Reading a nanobody interface, mutant by mutant

The target is a carboxymuconolactone decarboxylase-like domain-containing protein from Actinomycetes, possibly just one domain of it: MRSPEDVERGRARFAEIMSFPAPTSDVPFVRDGVVASVFGDLWTRDGLSDRDRRLISITCACQSAVPGAIEQHLRAALGSGDLSMAELQEFLLHFAYYAGWPRASQVHQILTALAAELGPETEAPA

The starting binder is a nanobody: QVQLQESGGGLVQAGGSLRLSCAASGNIPSLNFMGWYRQAPGKEREFVASISWGGRAFYADSVKGRFTISRDNAKNTVYLQMNSLKPEDTAVYYCAVLRVRESPSTSSADYWGQGTQVTVSS

Folding the sequences together gives this model.
Amino acid sequence: MRSPEDVERGRARFAEIMSFPAPTSDVPFVRDGVVASVFGDLWTRDGLSDRDRRLISITCACQSAVPGAIEQHLRAALGSGDLSMAELQEFLLHFAYYAGWPRASQVHQILTALAAELGPETEAPA
Amino acid sequence: QVQLQESGGGLVQAGGSLRLSCAASGNIPSLNFMGWYRQAPGKEREFVASISWGGRAFYADSVKGRFTISRDNAKNTVYLQMNSLKPEDTAVYYCAVLRVRESPSTSSADYWGQGTQVTVSS
Repeated sequence: MRSPEDVERGRARFAEIMSFPAPTSDVPFVRDGVVASVFGDLWTRDGLSDRDRRLISITCACQSAVPGAIEQHLRAALGSGDLSMAELQEFLLHFAYYAGWPRASQVHQILTALAAELGPETEAPA
Repeated sequence: QVQLQESGGGLVQAGGSLRLSCAASGNIPSLNFMGWYRQAPGKEREFVASISWGGRAFYADSVKGRFTISRDNAKNTVYLQMNSLKPEDTAVYYCAVLRVRESPSTSSADYWGQGTQVTVSS
């Protein structure tokens, strides 16, 4: 069972990376795994930038073809400012060439929905 | 609808500090950044700083190291701590809610506050 300090470190990092509050479940998979270990230990390491780690996580989610995970990681990349929609469209094209077009089409549908959620830009008031 | 209420502007001597606050009411969409822009007389409005919901902060080069943006999600409030103020920082400061389309530092705002005057005397 991870210490409260490890869990709090993981919760802070989760919020920063995922752009929503970490789950508060006491289930070991969530508390000790996702929160404390993935976000508290892994995402606090040096060696790769947050941007690089995101691209790896997004690729794994896209390759596993899990729509919920794909949407969560793409949304987090946009919501953190680490990757733009233009950069994610470039990622999608790159992924299509290496992983195949049927699987990439699923990712494309998810990105299209996220782009629609952004809506058109509005200009500043005069 | 989102409404933004700025506070904390005023007159300060060069080298001094001010802290701006911006309280948001209403539902802010999950992909939005909150931030600050400023407009000096006769100049275009320029980006100052922005912050994601999770605390990722971005700054214009001209304020980097002197200004700090922070966010209290429980209060729906964003803060701009302005240190080592210079006369060049004199402007109306606008709070904004941004959708992230290209970059947090270049995105247009979806919502604007009314502005608060910051004046830095020499």

Numbering runs sequentially along each chain, not by an antibody scheme. All structures and binding outcomes here come from calculation, not measurement.

The site has three parts. The binder's CDR2 meets the target's Ala15 to Pro21 and the acidic Asp50 and Asp82. CDR1 lies against the target's Arg75 to Gly81, a helix running into a loop. CDR3 follows the target's acidic tail, Glu117 to Pro125. Each mutant is compared with the parent, the best design up to that point.

Problem. What do Arg101→Tyr and Asp110→Asn do together in the binder's CDR3?

Solution. The pair is predicted to improve binding. Arg101 hydrogen-bonded to the target's Leu118 and Gly119 backbone; Tyr101 instead lies against its Met85 and Ala86, bonding backbone to backbone. Asp110 only grazed the target's Thr122, whereas Asn110 bonds to the backbone of its Leu118 and Pro120. An amide can donate hydrogen bonds and brings no negative charge to the acidic tail, which may help, though neither substitution is tested alone. This mutant becomes the parent.

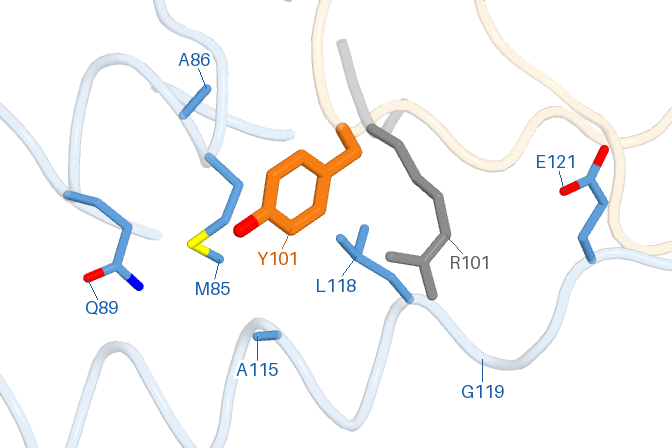
Arg101→Tyr near the target's Met85, Ala86 and Leu118, with the old side chain gray, the new one orange and target residues blue. Each close-up shows one of several predicted models, with close polar atoms joined by dashes; the text counts only contacts that most of the models share.

Problem. How does Ser103→Tyr fare in CDR3?

Solution. The calculation strongly disfavors it. Ser103 has no lasting contact with the target, yet the mutant finds no reliable pose. The contacts offer no explanation; perhaps the bulky ring disturbs the loop.

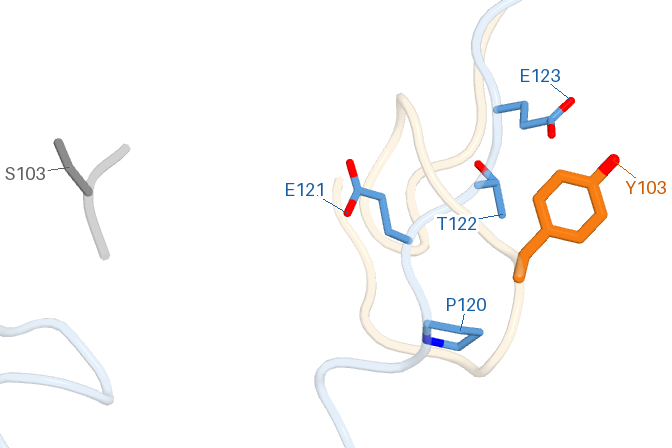
Ser103→Tyr, overlaid on the parent's pose, near the target's Pro120 to Glu123.

Problem. Arg99→Lys keeps a positive charge in CDR3. What follows?

Solution. The modelled interaction gets much weaker. Arg99 rests on the target's Leu118 and bonds to its Gly119 backbone, while the mutant has no dependable placement. In this parent, the shorter lysine may be unable to reproduce that bond.

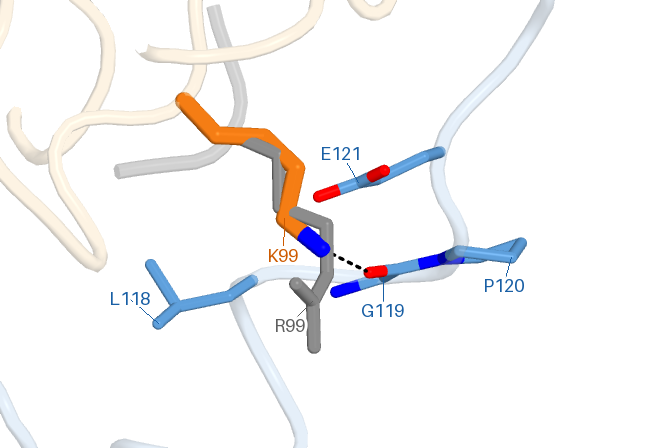
Arg99→Lys beside the target's Leu118 to Glu121.

Problem. What comes of Leu31→Glu in CDR1 with Gly54→Thr in CDR2?

Solution. They are predicted to impair binding severely, and no clear pose emerges. Leu31 nestles among the target's Arg75, Leu78, Leu114, Glu117 and Leu118, a partly greasy patch that probably suits a carboxylate poorly. Gly54 skims the target's Ala15, Glu16 and Ser19, where threonine may lack room. Either substitution could be responsible.

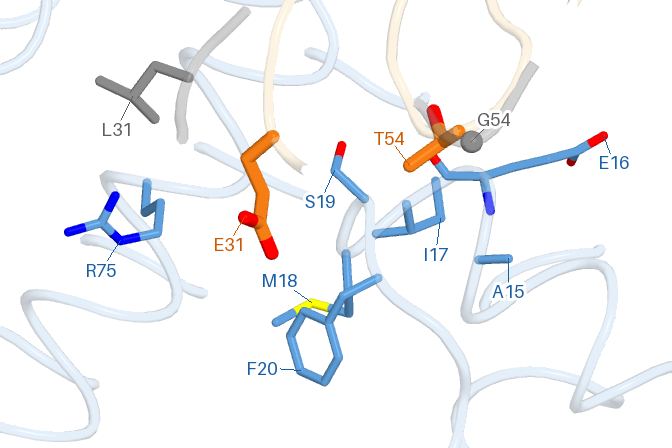
Leu31→Glu and Gly54→Thr, overlaid on the parent's pose, with the target's Ala15 to Phe20 and Arg75.

Problem. What is the effect of Leu98→Arg at the base of CDR3?

Solution. It is favored by the calculation. Neither side chain holds a steady target contact here, so the effect seems indirect: the binder's Val100 gains contact with the target's Leu78, and its Arg56 with the target's Glu16, while some other contacts lapse. Added positive charge may also suit the acidic tail. Arg98 is carried forward.

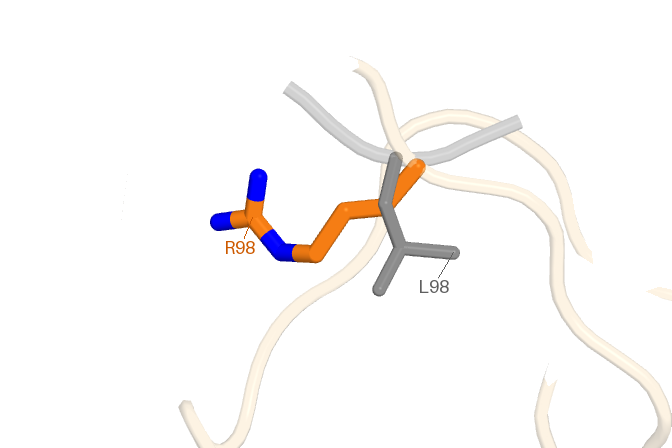
Leu98→Arg, with no target residue near enough to draw.

Problem. Where do Tyr101→Ile and Pro104→Leu, both in CDR3, lead?

Solution. Predicted binding falls sharply, and the complex cannot be placed with assurance. Tyr101 now spans the target's Met85, Ala115 and Leu118 to Pro120, while Pro104 touches its Gly81. Isoleucine has less reach and leucine lacks proline's rigidity, but their effects cannot be separated.

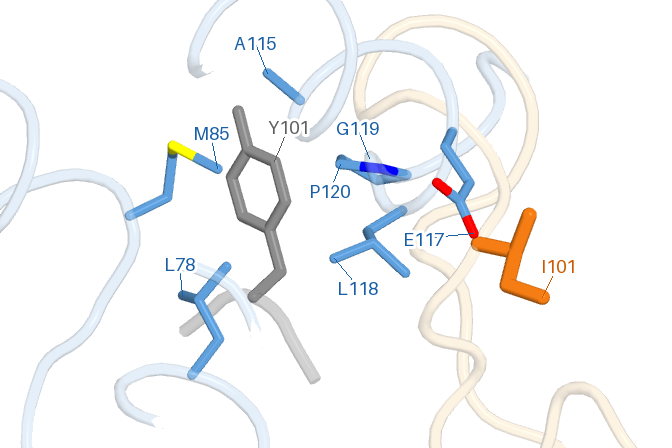
Tyr101→Ile, overlaid on the parent's pose, near the target's Met85, Ala115 and Leu118.

Problem. What happens with Gly54→Leu in CDR2 and Val100→Tyr in CDR3?

Solution. This mutant is heavily disfavored by the calculation and has no settled pose. Gly54 lies just off the target's Ala15 and Glu16, and Val100 fits against its Leu78, Gly79 and Leu118. Both substitutions add bulk, so crowding at either place is plausible.

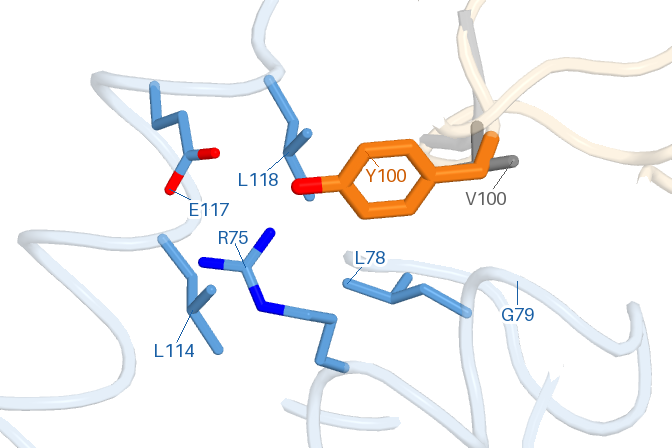
Val100→Tyr, overlaid on the parent's pose, near the target's Leu78, Gly79 and Leu118.

Problem. How does the model respond to Ser107→Thr in CDR3?

Solution. The modelled interaction is essentially unchanged. Neither residue keeps contact with the target, so the extra methyl group seems to matter little. The parent retains Ser107.

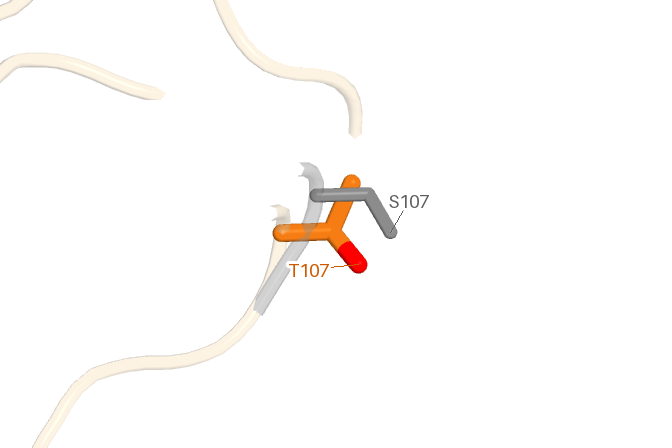
Ser107→Thr, with no target residue within drawing range.

Problem. What results when Arg99→Lys is paired with Tyr101→Arg in CDR3?

Solution. The modelled interaction gets much stronger. Arg99 had come to merely brush the target's tail; Lys99 bonds to the target's Glu117 backbone and lies on its Leu118. Tyr101 sat by the target's Met85, whereas Arg101 rests on its Gly81. The binder's Phe33 also gains the target's Leu78 and Gly79. Lys99 fared badly alongside Leu98 and Tyr101, so its value appears to depend on its neighbors. This mutant is the new parent.

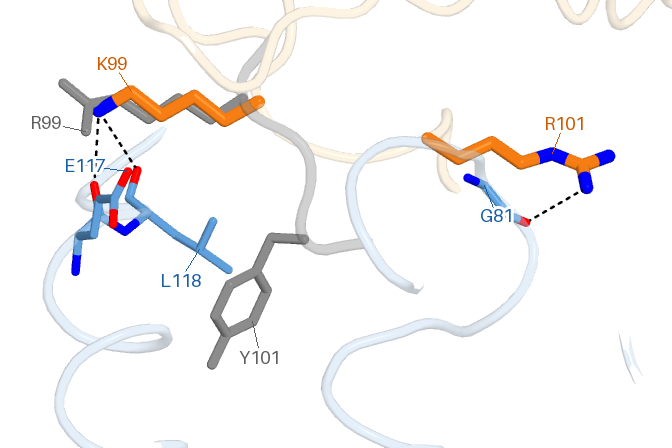
Tyr101→Arg and Arg99→Lys, with the old binder overlaid on the new pose, near the target's Gly81, Glu117 and Leu118.

Problem. What does Ala109→Thr do in CDR3?

Solution. It is predicted to impair binding greatly, leaving no trustworthy pose. Ala109 bonds backbone to backbone with the target's Thr122. Such pairing needs the chains close together, and a larger, branched side chain may hinder their approach.

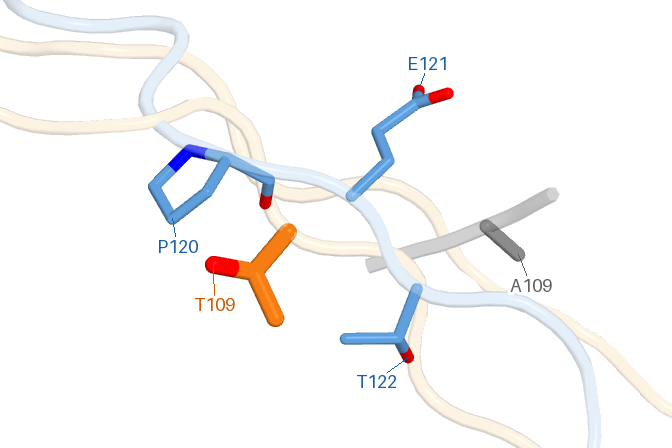
Ala109→Thr, overlaid on the parent's pose, beside the target's Pro120 to Thr122.

Problem. Arg101→Gly removes a CDR3 side chain. What is the result?

Solution. The calculation disfavors it by a wide margin. Arg101's contact with the target's Gly81 gives way to a backbone bond with its Met85. The binder's Phe33 loses the target's Leu78 and Ser80, and its Trp53 loses the target's Ala15, despite gains elsewhere in CDR3. A large side chain here may help keep the other loops seated.

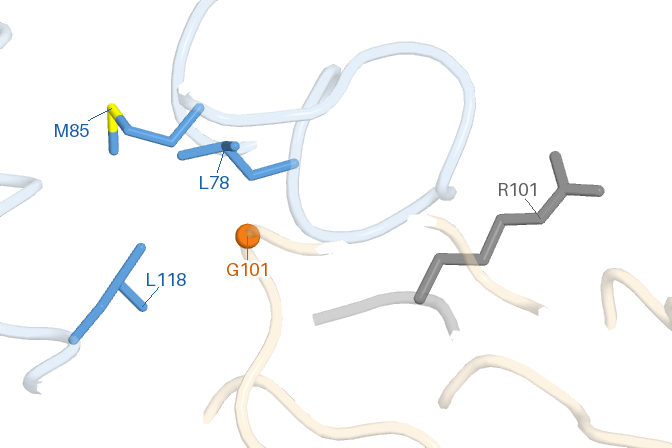
Arg101→Gly, with the old binder overlaid on the new pose, near the target's Leu78, Met85 and Leu118.

Problem. How does Leu31→Ile, a swap of isomers in CDR1, turn out?

Solution. Modelled binding becomes far weaker. Leu31 lies against the target's Arg75; Ile31 keeps that contact and adds the target's Leu78. The contacts do not account for the loss, though branching nearer the backbone could alter the loop's shape.

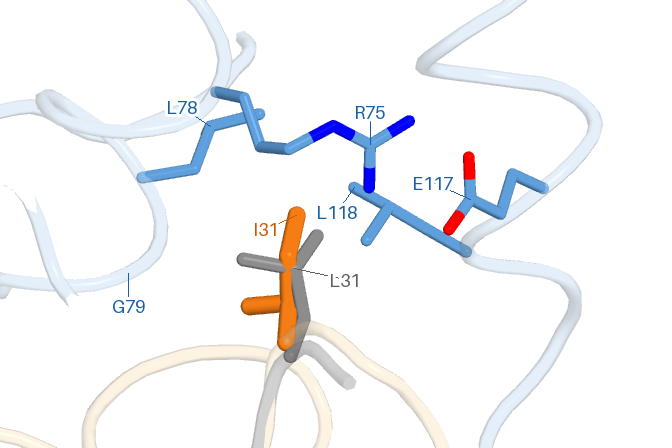
Leu31→Ile beside the target's Arg75, Leu78 and Leu118.

Problem. What about Ser52→Leu in CDR2 with Ala109→Val in CDR3?

Solution. A large loss of binding is predicted, with no reliable pose. Ser52 skirts the target's Gly79 and Ser80, and Ala109 pairs with its Thr122. Valine branches like the threonine already tried at 109, so it could be enough alone; the effect of Leu52 remains unknown.

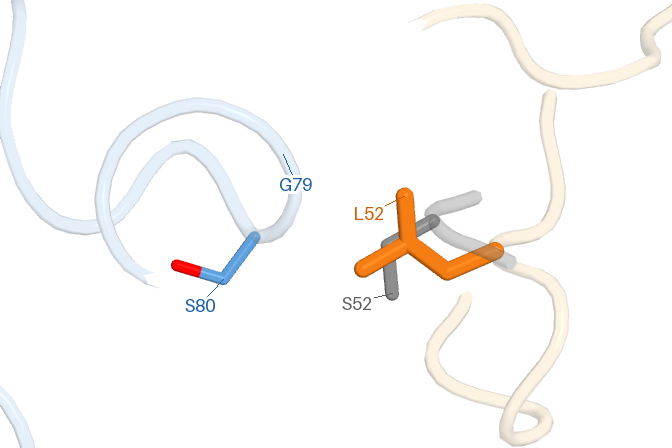
Ser52→Leu next to the target's Gly79 and Ser80.

Problem. How do Trp53→Arg in CDR2 and Asn110→Asp in CDR3 compare with the parent?

Solution. They are strongly disfavored by the calculation, and the pose becomes uncertain. Trp53 covers the target's Ala15, Ser19, Phe20 and Pro21, a mostly nonpolar surface that arginine probably matches less well. Asn110 bonds to the target's Pro120 backbone, to which charged aspartate cannot donate a hydrogen. Both changes may contribute.

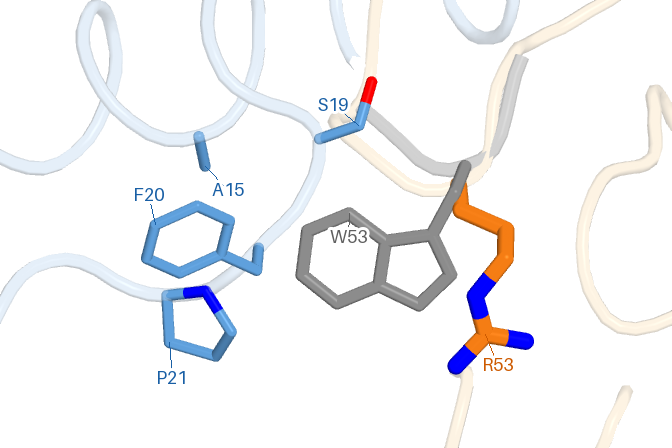
Trp53→Arg against the target's Ala15, Ser19, Phe20 and Pro21.

Problem. What follows from the adjacent CDR3 substitutions Ser108→Arg and Ala109→His?

Solution. The modelled interaction weakens drastically, and no firm placement is found. Ser108 hydrogen-bonds to the target's Glu121, next to Ala109's pairing with the target's Thr122. Arginine might seem a good partner for glutamate, but any benefit could be masked by bulk at either position.

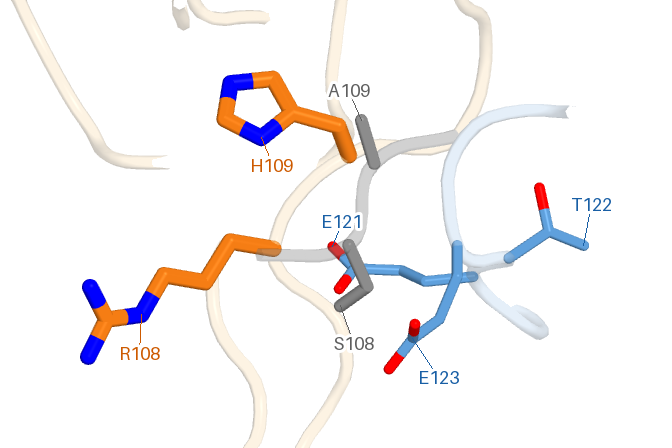
Ser108→Arg and Ala109→His, overlaid on the parent's pose, along the target's Glu121 to Glu123.

Problem. What is the outcome of Arg56→Ser in CDR2 with Ala109→Pro in CDR3?

Solution. The pair is predicted to impair binding badly and yields no convincing pose. Arg56 forms salt bridges with the target's Asp50 and Asp82, despite the target's nearby Arg54; serine cannot. Proline lacks a backbone NH and may disrupt pairing with the target's Thr122. The mutant cannot tell these explanations apart.

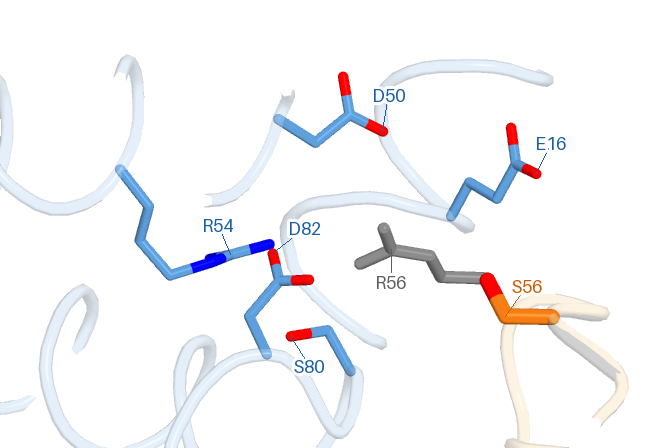
Arg56→Ser, overlaid on the parent's pose, near the target's Glu16, Asp50, Arg54 and Asp82.

Problem. What does Gly54→Val do on its own in CDR2?

Solution. The calculation firmly disfavors it, giving a far worse result and no settled pose. Gly54 only grazes the target's Ala15 and Glu16, but the spot may lack room for a side chain or need glycine's backbone flexibility. That also fits the mutants carrying threonine and leucine here.

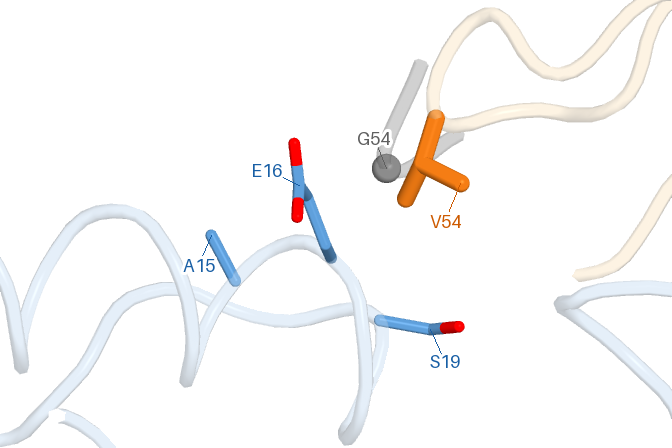
Gly54→Val near the target's Ala15, Glu16 and Ser19.

The best design overall carries Leu98→Arg, Arg99→Lys and Asp110→Asn, with position 101 back at arginine. It is predicted to bind far better than the starting nanobody, in a well-defined pose: QVQLQESGGGLVQAGGSLRLSCAASGNIPSLNFMGWYRQAPGKEREFVASISWGGRAFYADSVKGRFTISRDNAKNTVYLQMNSLKPEDTAVYYCAVRKVRESPSTSSANYWGQGTQVTVSS

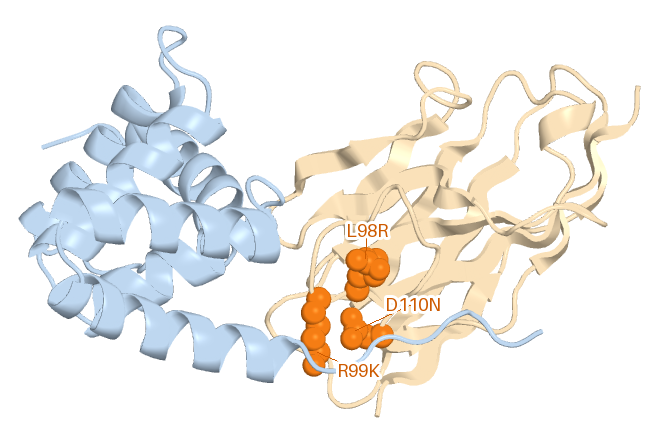
The final complex, with the target pale blue, the binder pale orange and side chains that differ from the start as orange spheres.

Along the target's acidic tail, the predictions favor positive charge and hydrogen-bond donors. In the final model, the binder's Arg98 forms a salt bridge with the target's Glu121, which the binder's Ser108 also engages. Lys99 and Asn110 of the binder bond to the target's Glu117 and Pro120 backbone, and its small Ala109 pairs with the target's Thr122. The framework's Arg45 and Trp112 hold the end of the tail.

Across the rest of the site, the predictions favor keeping nonpolar side chains: the binder's Leu31 on the target's Arg75, Phe33 on its Leu78 to Gly81, Trp53 on its patch around Phe20, and Val100 on its Leu118. The favored design also keeps long, positive side chains at binder positions 56, facing the target's Asp50 and Asp82, and 101, on its Gly81. Several of these residues are changed only in pairs or never, so their roles rest on modelled contacts.

The predictions argue against enlarging the binder's Gly54 or Ala109, placing tyrosine at 103, trimming 101 to glycine, or replacing Leu31 even with isoleucine. They also favor judging CDR3 substitutions in context, since the same lysine at 99 appears in both a large predicted loss and a large predicted gain.